Engineer: The target is 3-hydroxyacyl-ACP dehydratase from Actinomycetes, possibly one domain of it: MTPRCAPLADLVELVEADDSSAVSTAKVDPGDPVFTGHFPGFPVLPGVYVVELVGQTVRAALGEGRRPELAAMDRCRFLSPVAPGDELRIEAKFSWAGPELRCTAKINTGRGPAADLRLRYRFEENR

The starting antibody Fv, numbered sequentially along each chain: VH: QVQLVESGPEMRKPGESLKISCKTSGYNFPMSRIAWVRQLPGKGLQWMGIIDPVGPDIRYHPSVQGHVTMSTDSSLTTAYLQWSSLKASDTGIYYCARVRSRVTYGGAMDSWGQGTLVTVSS VL: DIQLTQSPDSLAVSLGERATINCKSSQSLYDSKRKKNYLAWYQHKSGQPPKLLFFWASTRASGVSDRFSGSGSGTDFTLTIDNLQAEDVALYYCQHTLDYPWNFGQGTKLEIK

A model of the two together, with the target as the first chain:
Amino acid sequence: MTPRCAPLADLVELVEADDSSAVSTAKVDPGDPVFTGHFPGFPVLPGVYVVELVGQTVRAALGEGRRPELAAMDRCRFLSPVAPGDELRIEAKFSWAGPELRCTAKINTGRGPAADLRLRYRFEENR
Amino acid sequence: QVQLVESGPEMRKPGESLKISCKTSGYNFPMSRIAWVRQLPGKGLQWMGIIDPVGPDIRYHPSVQGHVTMSTDSSLTTAYLQWSSLKASDTGIYYCARVRSRVTYGGAMDSWGQGTLVTVSS
Amino acid sequence: DIQLTQSPDSLAVSLGERATINCKSSQSLYDSKRKKNYLAWYQHKSGQPPKLLFFWASTRASGVSDRFSGSGSGTDFTLTIDNLQAEDVALYYCQHTLDYPWNFGQGTKLEIK
Repeated sequence: MTPRCAPLADLVELVEADDSSAVSTAKVDPGDPVFTGHFPGFPVLPGVYVVELVGQTVRAALGEGRRPELAAMDRCRFLSPVAPGDELRIEAKFSWAGPELRCTAKINTGRGPAADLRLRYRFEENR
Repeated sequence: QVQLVESGPEMRKPGESLKISCKTSGYNFPMSRIAWVRQLPGKGLQWMGIIDPVGPDIRYHPSVQGHVTMSTDSSLTTAYLQWSSLKASDTGIYYCARVRSRVTYGGAMDSWGQGTLVTVSS
Repeated sequence: DIQLTQSPDSLAVSLGERATINCKSSQSLYDSKRKKNYLAWYQHKSGQPPKLLFFWASTRASGVSDRFSGSGSGTDFTLTIDNLQAEDVALYYCQHTLDYPWNFGQGTKLEIK
């Protein structure tokens, strides 16, 4: 099977984290089948893929089987395209508002800023 | 400053129910898991289990599984430990503790309640 | 389940001397991905809750005297108390957090000789 199911694959490597922040990296596989459809002659990583990578960063930093569910995308700015073979550096900051985790993420490549995201995650609570 | 304040001492007879509480303050309740640790007479510390207030993770030590129930109430920032039917062998001191992230702090329990004495006798 | 065995069960050490407490795990506590050992040390004085001394085997918790040190890796770990003082009289426990259940060692009682 050539294509990967992105939600089941951890593509990020956690570089550092604390209670309120995390830094991760991800290498964009030049052979990823997403590039054949997005776009012929001008391959770029889809913005939703970048959002998925931030979700993986948050999950890795939280650990312990916690599974954040994306509840909202308050701001999504895609500042430059991400090309096959790029390495993403993902810098995330978190804050809790009750059961909701608010995340700001800045994504850079070797070409500079790639994205600036403001996301909210929710979890199922134990009672 | 982080605080965990447990409910007061309890006296019960075997077969009775009991629910003790651990009220937390000074941190964002969903941020950390809560563990329960007991000390039975003449014994050392025993990890009883851990509960995540915002995840699926509730784990019991095999020696207490099926005997106790852990729960939380996020609106009250409180964790609970509950027995439906106490035994005399449950007599002991019960601590709650804030569990730091395994990723960033190795799962260490860095803040503890003062302990709840539970006495079960006929 | 991972079991922790402490040695000795009790020891008496003169004021100003060094106390050494060992903890042996039935399985390695080292995680090669994180490069950390999932072992913690606690001090438990009568009438008080336990107090965290070290996590990740050797990382000092806040407010812990530099007379204490934690060391070791894999299956063998040591808590060392230099220049022993009267306030150090307590029970000492190691605990792992690698896999559930997160068992404690049986404890070591430290007394002044």

Analyst: Every structure here, and every gain, loss or tie, is computed rather than measured.

Engineer: What does heavy-chain D52->N do in CDR-H2?

Analyst: It is predicted to be harmless, and the starting design remains the incumbent. The aspartate forms a salt bridge with target R66. Neutral asparagine instead hydrogen-bonds to the target L62 backbone in a shifted pose, where heavy-chain M31 gains packing on target L62 and F94. These new contacts may offset the lost ones.

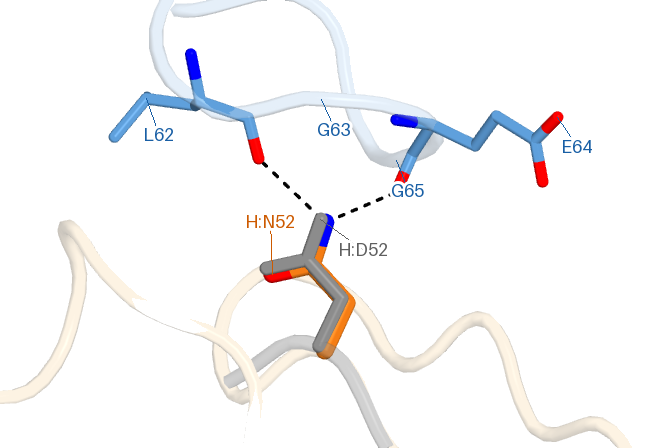
Heavy-chain D52->N near target L62 to G65, with the old binder overlaid on the new pose, the old side chain gray, the new orange and the target blue. In every panel, a dashed line is a polar contact in that particular model; the discussion ignores those that don't recur across predictions.

Engineer: And its neighbor, heavy-chain I51->Q?

Analyst: That is expected to reduce affinity sharply. Isoleucine packs against target N126, while the glutamine candidate has no reliable placement. A polar side chain may disturb the loop's support, but that is an inference.

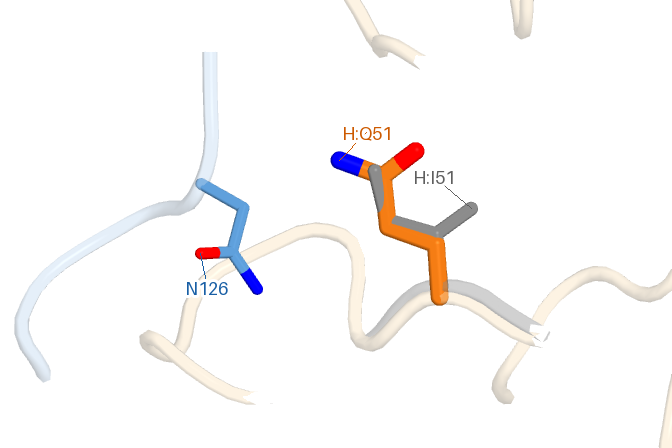
Heavy-chain I51->Q beside target N126, overlaid on the earlier pose.

Engineer: What about heavy-chain P56->S, in the same loop?

Analyst: It is far inferior by the score, and its binding mode is uncertain. Proline only grazes target N126, so contacts explain little. Its rigid ring may hold CDR-H2 in shape.

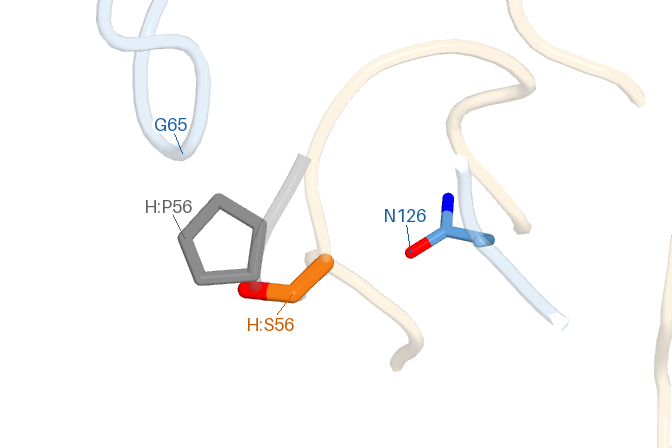
Heavy-chain P56->S with target G65 and N126.

Engineer: How does heavy-chain V54->I + R100->N fare?

Analyst: The pair is predicted to be very harmful, leaving no dependable pose. Valine sits against target W96 and F123, and the CDR-H3 arginine pairs with target D19. Extra bulk or lost charge could be responsible; this candidate cannot separate them.

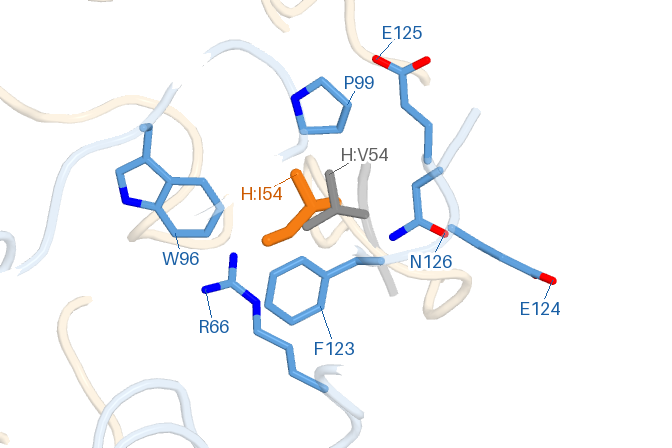
Heavy-chain V54->I near target R66, W96 and F123.

Engineer: What happens with heavy-chain T104->S in CDR-H3?

Analyst: It is expected to enhance affinity and becomes the incumbent. Threonine packs on target A17 and D18. Serine keeps the D18 contact and hydrogen-bonds to the A17 backbone, though heavy-chain I51 and T72 lose contact with target N126. Dropping a methyl group may let the hydroxyl approach this target strand more easily.

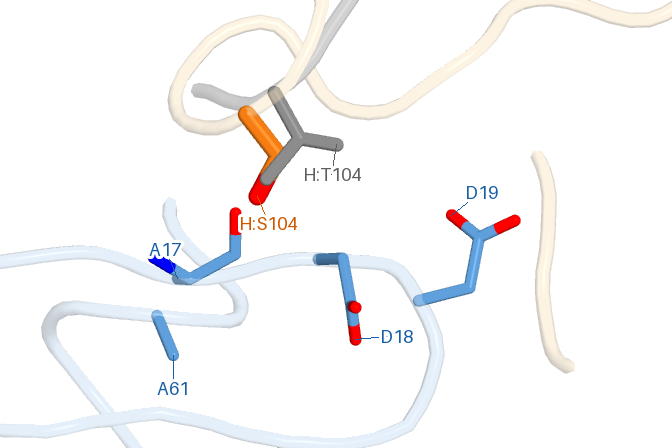
Heavy-chain T104->S beside target A17, D18 and D19.

Engineer: And heavy-chain V54->M?

Analyst: It is inferior by the score. In the incumbent, valine nestles against target R66, W96 and F123. Methionine retains F123 but trades the others for P99 and E125, suggesting that a compact side chain fits this patch better.

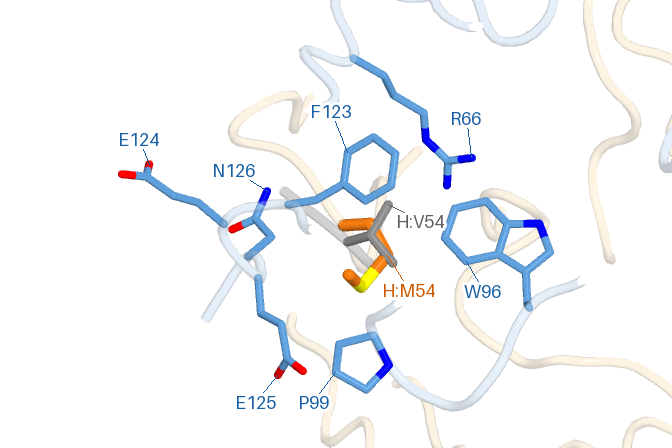
Heavy-chain V54->M among target R66, W96, P99, F123 and E125.

Engineer: Take heavy-chain D52->L + R100->G + S104->R.

Analyst: A steep drop in affinity is expected, and the complex cannot be modelled with confidence. The edits remove the charges that pair with target R66 and D19, along with the hydroxyl that bonds to target A17. No single edit can be blamed.

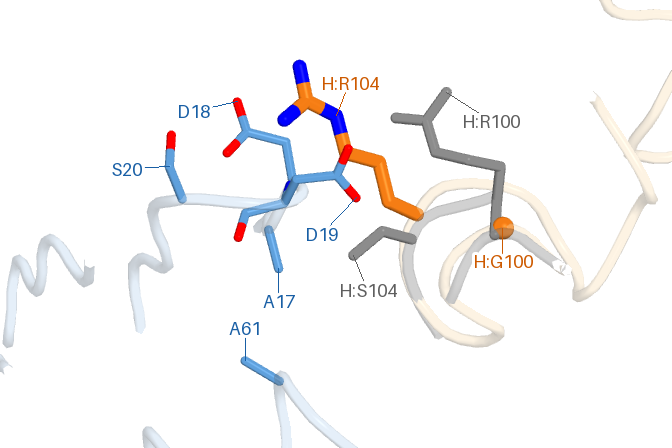
Heavy-chain S104->R and R100->G near target A17, D18 and D19, overlaid on the earlier pose.

Engineer: What comes of heavy-chain P56->Y + R102->I?

Analyst: Together they are predicted to be severely harmful, with no trustworthy pose. In the incumbent, proline rests on target R127 and the CDR-H3 arginine just brushes target E64. Losing proline's rigidity could matter again, but so could removing a positive charge near that glutamate.

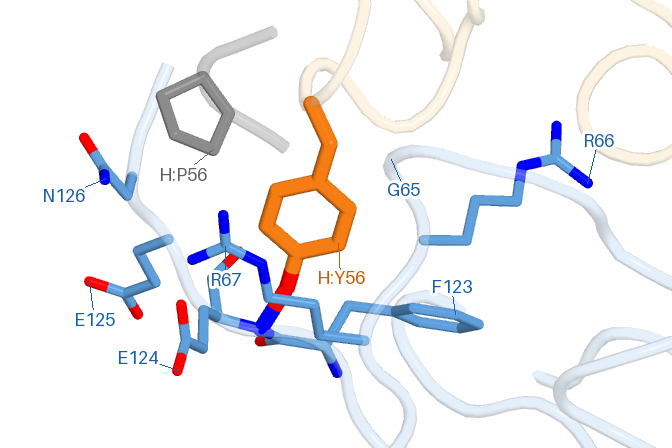
Heavy-chain P56->Y near target G65 to R67 and F123 to N126.

Engineer: How about heavy-chain P30->W + S101->N + light-chain Y100->F?

Analyst: This candidate is superior by the score, so all three edits carry forward. In CDR-H1, tryptophan keeps proline's backbone bond to target R66 and extends its packing from W96 to G98 and P99, which suit a broad ring. In CDR-H3, serine hardly reaches target A61 and L62, whereas the longer asparagine hydrogen-bonds to both backbones at the end of a helix. Neither light-chain residue makes lasting contact, and heavy-chain S104 loses its bond to target A17. The credit cannot be divided.

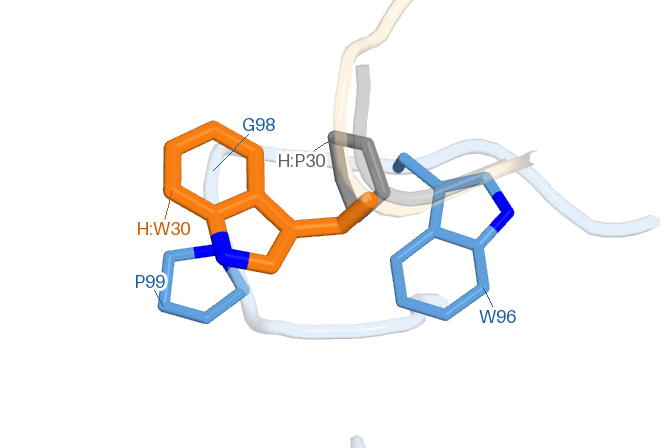
Heavy-chain P30->W with target W96, G98 and P99.

Engineer: And heavy-chain I58->D + light-chain F100->Y?

Analyst: The combination is predicted to be helpful and becomes the incumbent. Isoleucine has no stable target contact by now, while aspartate hydrogen-bonds to target N126, whose amide suits a polar partner. Heavy-chain N28 also gains a bond to the target G98 backbone. The restored light-chain tyrosine makes no persistent contact here, though its contribution is not isolated.

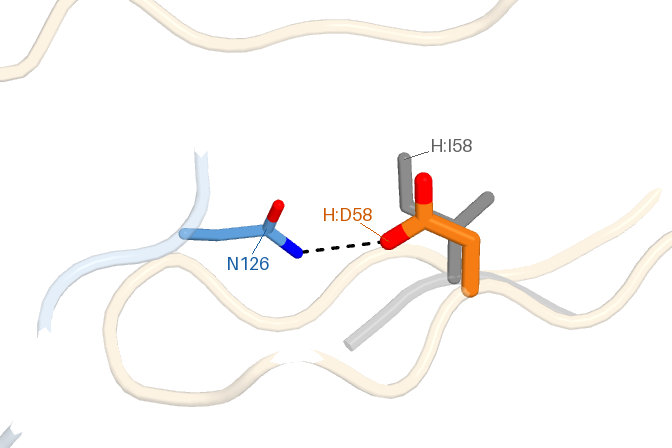
Heavy-chain I58->D beside target N126.

Engineer: What does heavy-chain N101->D do?

Analyst: It is expected to reduce affinity greatly. The backbone bonds to target A61 and L62 give way to glancing contacts, and new bonds from heavy-chain S104 to target A17 and D18 do not compensate. Asparagine can donate hydrogen bonds to backbone carbonyls; aspartate normally cannot, and nearby target D19 may repel it.

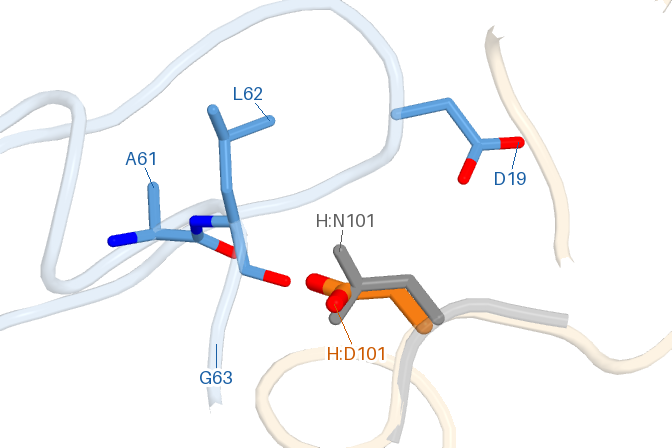
Heavy-chain N101->D near target D19, A61, L62 and G63.

Engineer: What about heavy-chain N101->Y + S104->M?

Analyst: By the score, it is much inferior. Tyrosine packs on target L62 without asparagine's backbone bonds, and methionine contacts target E16 and A17 instead of D18. Heavy-chain N28 and Y105 also lose their holds on target G98 and D19, respectively. Bulk seems a poor substitute for small polar groups here, though the edits are not separated.

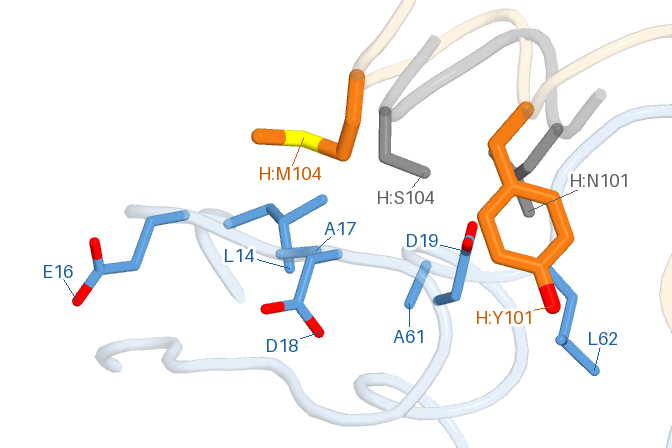
Heavy-chain N101->Y and S104->M near target E16 to D19, A61 and L62.

Engineer: How does heavy-chain N28->V + Y105->N turn out?

Analyst: It is predicted to be strongly harmful. In CDR-H1, valine still packs on target W96 but lacks the amide that bonds to G98. In CDR-H3, tyrosine lies against target D18 and D19, and the shorter asparagine falls out of contact. Heavy-chain M31 and S104 lose contacts too, so the cost may be spread across both loops.

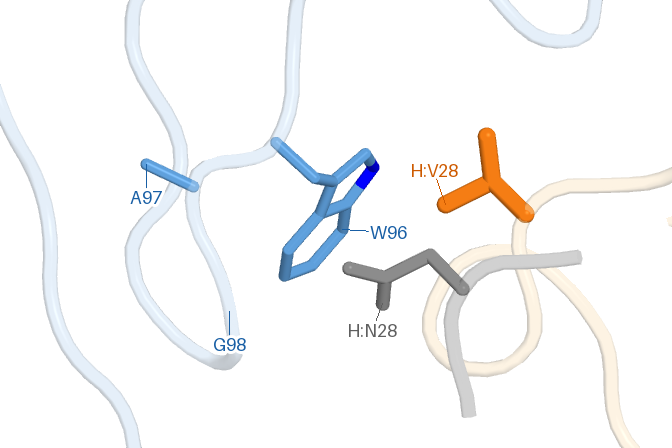
Heavy-chain N28->V with target W96, A97 and G98.

Engineer: And heavy-chain G55->A in CDR-H2?

Analyst: Affinity is expected to be enhanced, and this candidate takes over as incumbent. Alanine keeps glycine's backbone hydrogen bond to target N126 and adds packing on target R66. Its methyl probably fills a small gap and may also steady the loop.

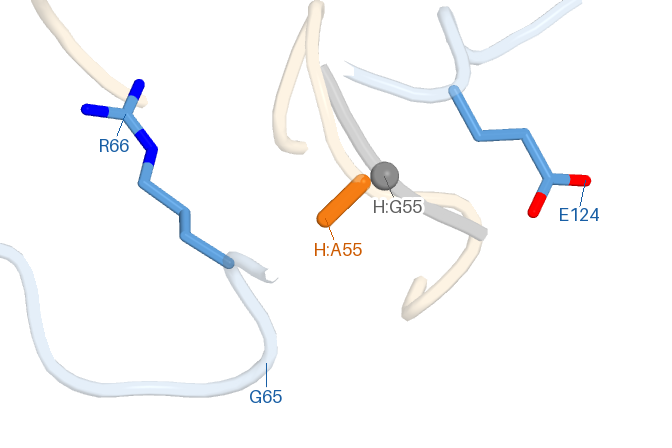
Heavy-chain G55->A near target G65, R66 and E124.

Engineer: What of heavy-chain P53->D + S104->T + Y105->K?

Analyst: It is inferior by the score, by a wide margin. The pose shifts, and proline's backbone bond to target N126 is replaced by aspartate's backbone bond to target G65 and a salt bridge with R66. Threonine and lysine give up the packing along target A17 to D19, and CDR-H1 loses target G98 while finding other contacts. The new salt bridge apparently cannot pay for the combined rearrangement.

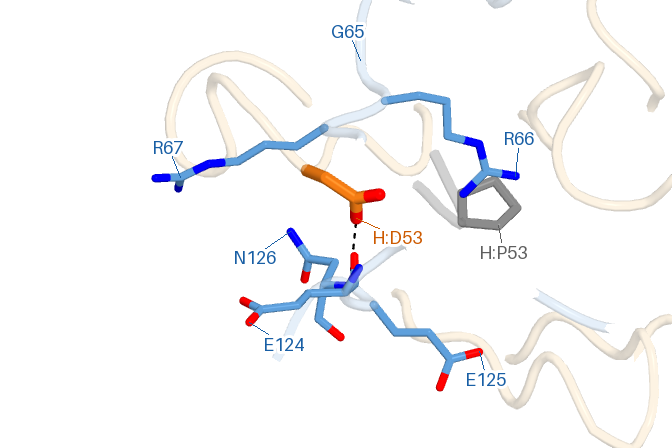
Heavy-chain P53->D near target G65, R66 and N126, with the old binder overlaid on the new pose.

Engineer: Which design comes out best overall?

Analyst: The one carrying heavy-chain P30->W + G55->A + I58->D + S101->N + T104->S, with the original light chain. It is far superior to the start by the score, and its interface is confidently modelled: VH: QVQLVESGPEMRKPGESLKISCKTSGYNFWMSRIAWVRQLPGKGLQWMGIIDPVAPDDRYHPSVQGHVTMSTDSSLTTAYLQWSSLKASDTGIYYCARVRNRVSYGGAMDSWGQGTLVTVSS VL: DIQLTQSPDSLAVSLGERATINCKSSQSLYDSKRKKNYLAWYQHKSGQPPKLLFFWASTRASGVSDRFSGSGSGTDFTLTIDNLQAEDVALYYCQHTLDYPWNFGQGTKLEIK

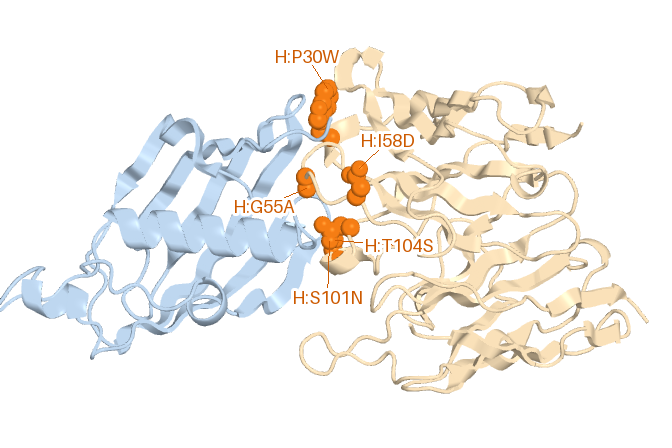
The whole final complex, with the target pale blue, the binder pale orange and side chains that differ from the start as orange spheres.

Engineer: What does this target want from a binder?

Analyst: The predictions favor an interface carried mainly by the heavy chain. Around target W96 to P99, they favor a broad aromatic at heavy-chain 30 and an amide at 28. Around target R66 and N126, they favor compact heavy-chain V54 and A55, a polar partner at 58, and retaining I51 and P56. Heavy-chain D52 pairs with target R66, although asparagine is tolerated in a shifted pose.

In CDR-H3, they favor a hydrogen-bond donor at heavy-chain 101 for the target A61 and L62 backbones, with small S104 and aromatic Y105 along target A17 to D19. Heavy-chain R100 and R102 pair with target D19 and E64, and light-chain Y100 also bonds to E64 in the final model.

The clearest things to avoid are glutamine at heavy-chain 51, a long side chain at 54, loss of proline at 56 and negative charge at 101. Bulk at 101 and 104, and removal of the arginines or Y105, also look unfavorable, though that evidence comes only from combined edits.